# Nanobody mutations against a LytTR family DNA-binding domain

The target was a LytTR family DNA-binding domain-containing protein from Bacillales.

Target sequence: MTVKTEDKTLFINPEDIDYIEGAEGKVNIHFNNESFKADYTLNELEEKLKVYGFYRCHRSYIINLQKVTEMITWSKNSYSIKIDGLENTFVPLSRNRVKEIQGYFNSHTVQFTEN

Starting nanobody, numbered sequentially along the chain: QVQLVESGGGSVQAGGSLRLSCAASGVTYFIPKMGWFRQAPGKQREFVAAITGNGRITYYADSVKGRFTITRDNAKNTMYLQMDSLKPEDTAVYYCNAIVLTESGTLNNYWGQGTQVTVSS

This is the structural model for those sequences.
Amino acid sequence: MTVKTEDKTLFINPEDIDYIEGAEGKVNIHFNNESFKADYTLNELEEKLKVYGFYRCHRSYIINLQKVTEMITWSKNSYSIKIDGLENTFVPLSRNRVKEIQGYFNSHTVQFTEN
Amino acid sequence: QVQLVESGGGSVQAGGSLRLSCAASGVTYFIPKMGWFRQAPGKQREFVAAITGNGRITYYADSVKGRFTITRDNAKNTMYLQMDSLKPEDTAVYYCNAIVLTESGTLNNYWGQGTQVTVSS
Repeated sequence: MTVKTEDKTLFINPEDIDYIEGAEGKVNIHFNNESFKADYTLNELEEKLKVYGFYRCHRSYIINLQKVTEMITWSKNSYSIKIDGLENTFVPLSRNRVKEIQGYFNSHTVQFTEN
Repeated sequence: QVQLVESGGGSVQAGGSLRLSCAASGVTYFIPKMGWFRQAPGKQREFVAAITGNGRITYYADSVKGRFTITRDNAKNTMYLQMDSLKPEDTAVYYCNAIVLTESGTLNNYWGQGTQVTVSS
């Protein structure tokens, strides 16, 4: 997959991307413990990467489902996603996506139900 | 429409082996995870094993670790469960499961019809 940035075109293997972050009008692609600004919107990247298993988990974040390891519940309305190999990164999860993500994780967990 | 078809079930003596297959069809986008669950008569359905779409991460229930191996062939959209050192406690209907990322960006759960595995002592 090729990605255009401000000053060059990069070849990126989608499997190496960990997550994508939008903040203050900028979009950053995180991979190989590095990040770079991309010349795409989150909506454009969501559409481009959907065929590779990338999921819009929050209005400002897209995660690689093949790298997610767990969902953390901080409170009734505060949730995060953990990504394999990224010990200090907590990606926000929108409340309206929680049931879908619980279903994803329940496909490899015991049959307990929460709320 | 997504369909999952299991095969490879049957009867075997304790200590024997079986290999289950699950073929997926009607998938338009991506299957980020596939797995196996099982249900014995009078018991709840329980998790057995799962594998991510790229094959990098596998999960196993403690009761099957070291005896069962899950693999995936993405060219065929088919998942396999190699079951070795089978015990009578492994007797159950085995169900294939897939999580599919749809065109609309949602995650949907699909199940197969099940295949019987019977392990005699």

All structures and binding outcomes here were computed, and none was tested experimentally.

## Tyr59 to Phe

The Tyr59 to Phe mutant was predicted to bind much more tightly than the starting design, and became the running best. In CDR2, the tyrosine had rested against target His108. Phenylalanine kept that contact and also reached target Thr69. Removing the hydroxyl may have let the ring settle more comfortably, though contacts also came and went elsewhere, including the loss of a backbone hydrogen bond from binder Gly105 to target Arg97.

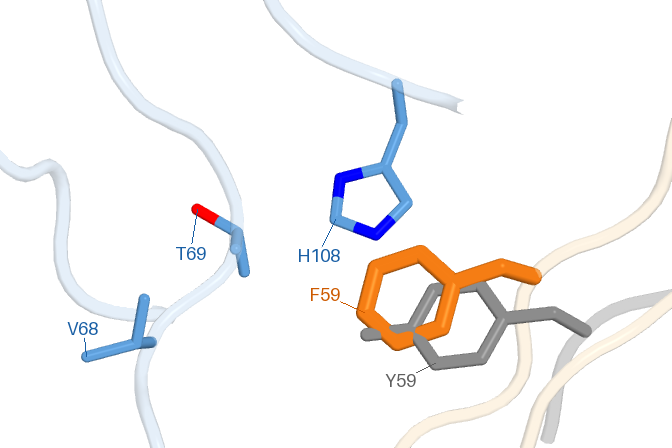
Tyr59 to Phe near target Val68, Thr69 and His108, with the old side chain gray, the new one orange and the target's residues blue. Here and below, any dashes link polar atoms that lie close in one sampled model; the text follows the consensus of the predictions, so the two can differ.

## Pro32 to Arg, Gly105 to Trp and Leu107 to Val

Against the running best, this mutant came out far worse in the prediction. In CDR1, Pro32 had lain against target Leu65 and Tyr104. In CDR3, Gly105 had only grazed the target, while Leu107 had contacted target Tyr55 and Ile101 and hydrogen bonded through its backbone to Glu100. The mutant could not be placed reliably on the target. Added bulk or a shortened hydrophobic side chain could have been responsible, but the three mutations could not be separated.

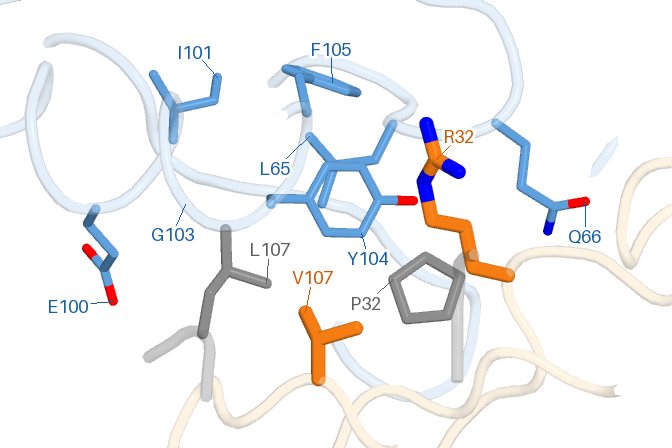
Pro32 to Arg and Leu107 to Val, with target Leu65, Glu100, Ile101 and Tyr104 among the residues drawn.

## Gly53 to Asn

Gly53 to Asn was roughly neutral for predicted binding and was not kept. The CDR2 glycine had hardly met target Gln66, whereas asparagine leaned against it. There was apparently room for a side chain, but no clear benefit from adding this one.

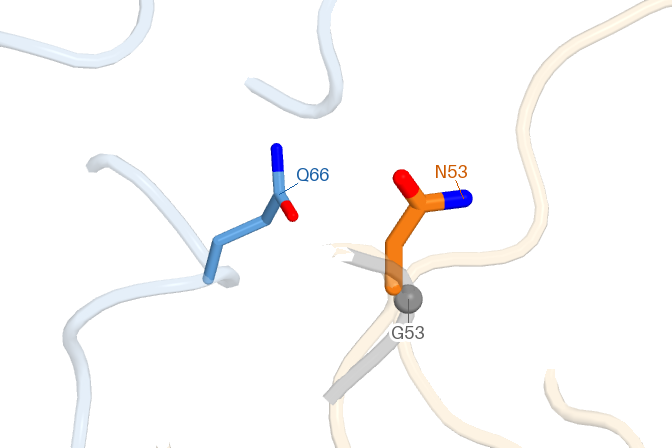
Gly53 to Asn beside target Gln66.

## Thr52 to Ser, Gly105 to Ser and Leu107 to Asn

Introduced together, these mutations sharply reduced the predicted affinity. Thr52 in CDR2 had touched target Gln66, Gly105 had made only glancing contact, and Leu107 had sat against target Tyr55 and Ile101. No dependable binding pose emerged for the mutant. A polar asparagine would be a poor match for that hydrophobic patch, although either serine could also have contributed.

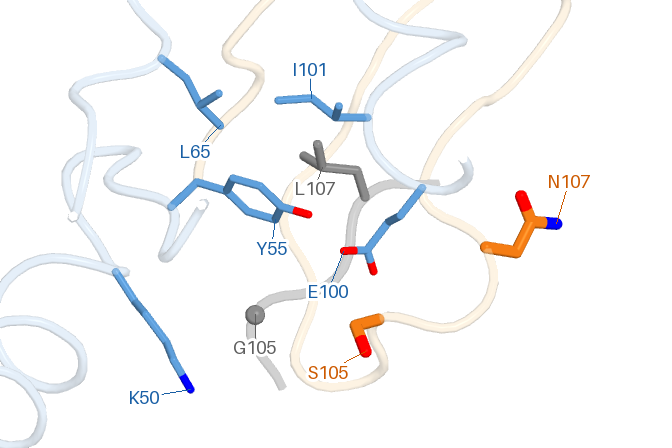
Leu107 to Asn and Gly105 to Ser, laid onto the earlier design's pose, near target Lys50, Tyr55, Leu65, Glu100 and Ile101.

## Asn54 to Leu

The complex with the Asn54 to Leu mutant was predicted to be much weaker than with the running best. Asn54 in CDR2 had both touched target Gln66 and formed a backbone hydrogen bond to it. Leucine kept the touch but lost the bond, and binder Thr52 and Ile57 lost their target contacts too. Asparagine often stabilizes tight turns, so it may have been holding the loop in a useful shape.

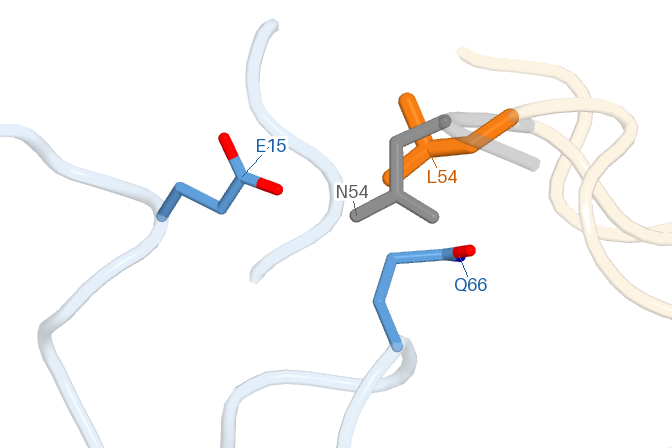
Asn54 to Leu near target Glu15 and Gln66.

## Lys33 to Thr

Compared with the running best, Lys33 to Thr was computed to be far worse. This CDR1 lysine had lain along target Tyr104 and hydrogen bonded to its backbone. Threonine still touched the tyrosine but made no such bond, and binder Pro32 lost contact with the same residue. Threonine was probably too short to stand in for lysine's long chain and terminal amine.

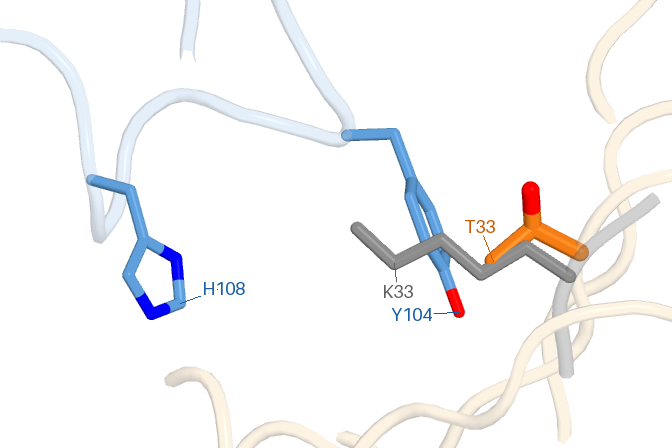
Lys33 to Thr near target Tyr104 and His108.

## Ile57 to Leu

Ile57 to Leu was a gain for predicted binding, and the mutant became the running best. Both side chains at this CDR2 position sat against target Lys67 and Asp84, so the contacts did not explain the difference. Leucine branches farther from the backbone and may simply have fitted better against the nonpolar parts of those residues.

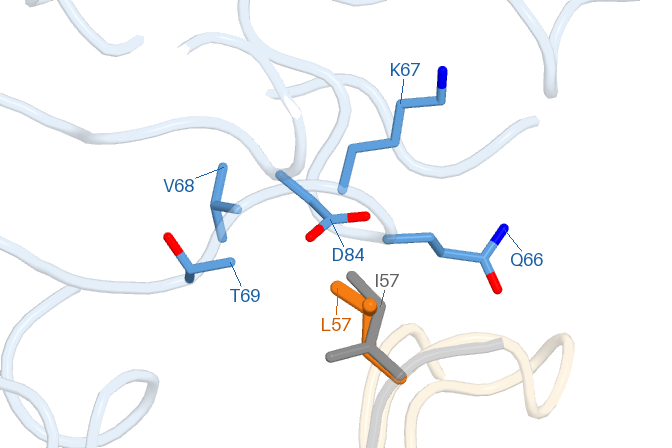
Ile57 to Leu near target Gln66, Lys67, Val68, Thr69 and Asp84.

## Leu107 to Arg

On its own, Leu107 to Arg severely compromised the predicted affinity. The leucine had nestled against target Tyr55 and Ile101, with its backbone bonded to Glu100, but with arginine the binding pose became uncertain. Despite the nearby glutamate, the patch seemed to need a hydrophobic side chain more than a long, charged one.

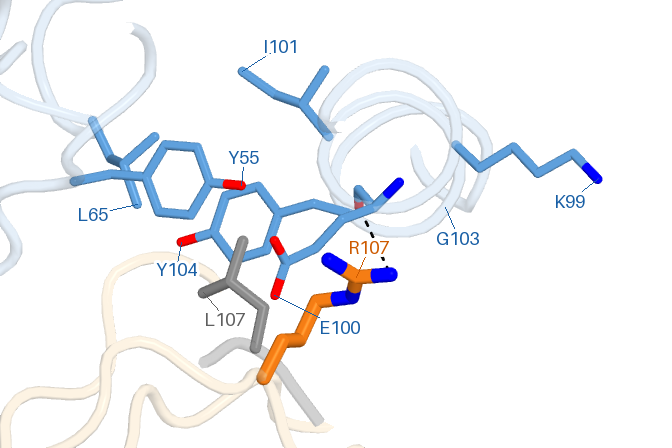
Leu107 to Arg, with target Tyr55, Leu65, Glu100, Ile101 and Tyr104 among the residues drawn.

## Gly53 to Asn, with Leu57 in place

This mutant was predicted to bind about as tightly as the running best and was set aside. Binder Gly53 now made a backbone hydrogen bond to target Gln66, and asparagine preserved it. A bond made by the main chain can survive a change of side chain, which probably explained the tolerance.

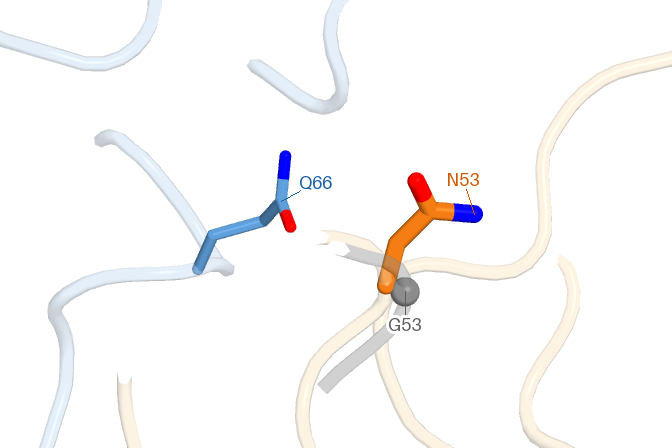
Gly53 to Asn next to target Gln66.

## Phe30 to Tyr

The prediction put Phe30 to Tyr far below the running best. The CDR1 phenylalanine had rested on target Tyr52, Gly53 and Gln66. Tyrosine kept all of these, reached target Val51 and added a hydrogen bond to Gln66, so the contacts did not account for the loss. One possibility was that pulling the hydroxyl out of water cost more than the new bond repaid.

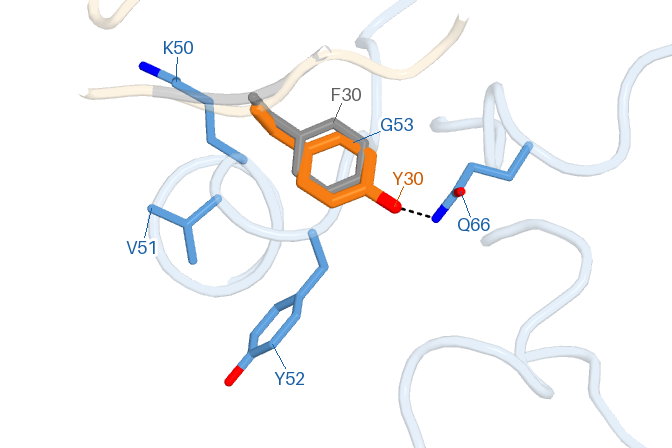
Phe30 to Tyr near target Lys50, Val51, Tyr52, Gly53 and Gln66.

## Leu101 to Pro

Leu101 to Pro was a large loss for predicted binding. In CDR3, the leucine had spanned target Lys50, Gly53 and Leu65, and proline no longer reached Lys50. Binder Phe30 also lost contact with target Gly53, and binder Gly53 lost its bond to target Gln66. Proline's short ring and constrained backbone may have disturbed how the loops sat together, despite some new contacts elsewhere in CDR3.

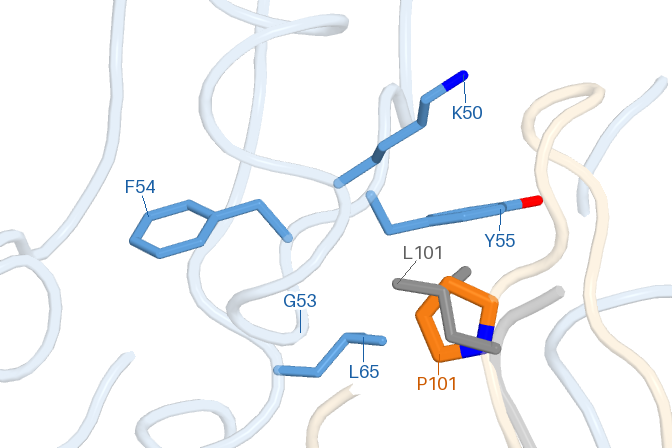
Leu101 to Pro near target Lys50, Gly53, Phe54, Tyr55 and Leu65.

## Phe30 to Tyr, Ile99 to Ser and Glu103 to Trp

Combined in the binder, these mutations gave a much poorer predicted affinity. Tyr30 again hydrogen bonded to target Gln66. In CDR3, Ser99 touched target Tyr104 as isoleucine had, and Trp103 kept the backbone bond to target Lys50 while adding contact with Val51. Phe30 to Tyr had already caused a large predicted loss alone, so little could be concluded about the other two.

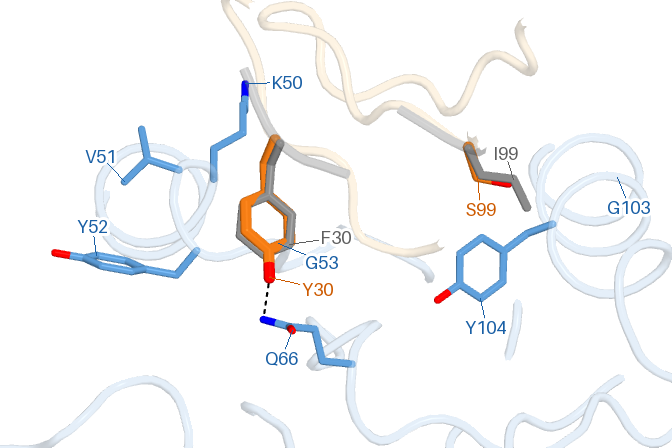
Phe30 to Tyr and Ile99 to Ser, with target Val51, Tyr52, Gly53, Gln66 and Tyr104 among the residues drawn.

## Tyr29 to Asp, Gly53 to Asn and Ile99 to Val

This triple mutant was predicted to bind more tightly than the running best and replaced it. Tyr29 in CDR1 had touched target Lys50 and Val51, whereas aspartate made no lasting contact. Asn53 kept the backbone bond to target Gln66, and Val99 stayed against target Tyr104. Elsewhere, binder Phe30 reached target Val51, and binder Asn109 gained a hydrogen bond to the backbone of target Gly103. Gly53 to Asn had been neutral alone, which hinted at the other two mutations or the combination, but neither was isolated.

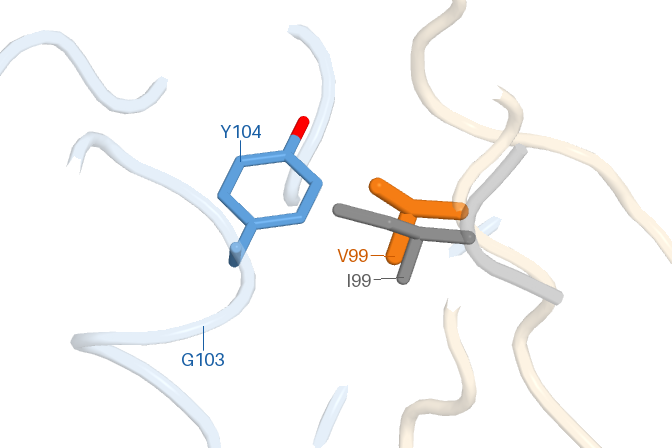
Ile99 to Val beside target Gly103 and Tyr104.

## Leu57 to Asn

Relative to the running best, Leu57 to Asn fared far worse in the prediction. Asparagine gave up the leucine's contacts with target Lys67 and Asp84 and only brushed Gln66. Binder Thr52 and Asn54 also stopped leaning on Gln66, and binder Arg56 lost its salt bridge to target Asp16. Although its partners were charged, position 57 seemed to need a hydrophobic side chain to keep CDR2 seated.

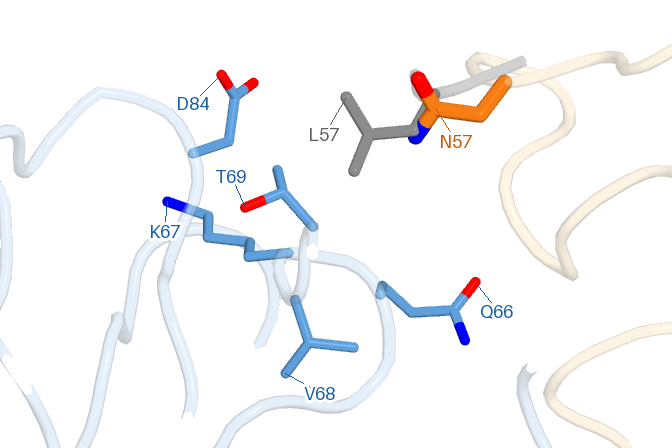
Leu57 to Asn near target Gln66, Lys67, Val68, Thr69 and Asp84.

## Phe30 to Tyr, with Asp29, Asn53 and Val99 in place

Phe30 to Tyr was again a loss for predicted binding, though a less severe one. Both rings covered target Val51, Tyr52, Gly53 and Gln66, and tyrosine once more added a hydrogen bond to Gln66. Binder Arg56 lost its salt bridge to target Asp16. The repeat suggested that the hydroxyl was unwelcome even when it found a partner.

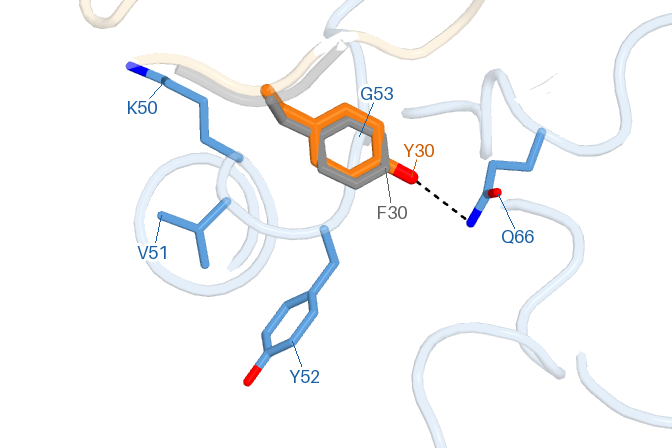
Phe30 to Tyr alongside target Lys50, Val51, Tyr52, Gly53 and Gln66.

## Phe59 to Ser

Introduced into the binder, Phe59 to Ser left the predicted affinity about unchanged and was not adopted. By now the phenylalanine only skimmed target Val68 and Thr69. With serine the pose shifted: Ser59 hydrogen bonded to the backbone of target Gln111 and touched Phe112, while the backbones of binder Gly55 and Arg56 bonded to target Asn115. These contacts may have compensated for the missing ring, so the earlier gain at this position did not establish a need for an aromatic residue.

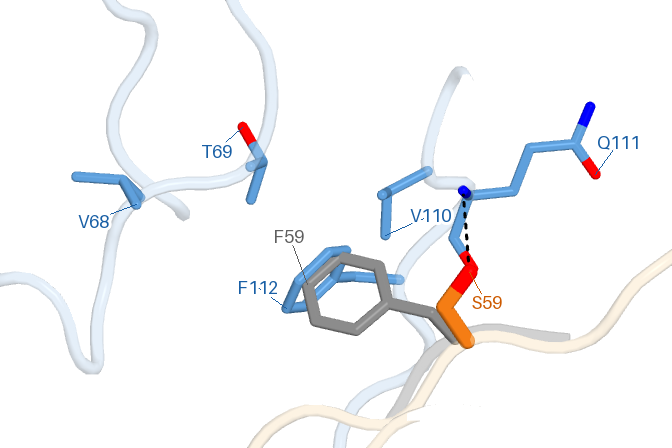
Phe59 to Ser near target Val68, Thr69, Val110, Gln111 and Phe112.

## The overall best design

The best design carried Tyr29 to Asp, Gly53 to Asn, Ile57 to Leu, Tyr59 to Phe and Ile99 to Val. It was predicted to bind far better than the starting nanobody, with a confidently modelled interface.

Final sequence: QVQLVESGGGSVQAGGSLRLSCAASGVTDFIPKMGWFRQAPGKQREFVAAITNNGRLTFYADSVKGRFTITRDNAKNTMYLQMDSLKPEDTAVYYCNAVVLTESGTLNNYWGQGTQVTVSS

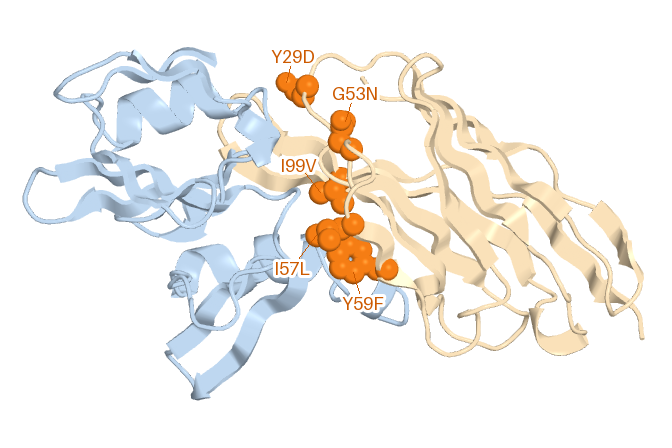
The whole final complex, with the target pale blue, the binder pale orange and the side chains that differ from the start as orange spheres.

## What this target wanted from a binder

The predictions favored hydrophobic side chains at several binder positions: Phe30 over target Val51 to Gly53 and Gln66, Leu57 against target Lys67 and Asp84, Leu101 by target Lys50 and Gly53, and Leu107 by target Tyr55, Glu100 and Tyr104. They also favored the long Lys33, which reached the backbone of target Tyr104, and Asn54, whose backbone bonded to target Gln66. Binder Pro32, Val99 and the salt bridges from Arg56 to target Glu15 and Asp16 also contributed contacts, but were not tested individually.

There was more freedom at binder position 53, which took glycine or asparagine, and at 59, where phenylalanine beat tyrosine and serine matched phenylalanine in a shifted pose. The predictions argued against tyrosine at 30, threonine at 33, leucine at 54, asparagine at 57, proline at 101 and arginine at 107. Overall, they favored keeping the hydrophobic contacts and backbone hydrogen bonds intact over adding a polar group for the sake of a new bond.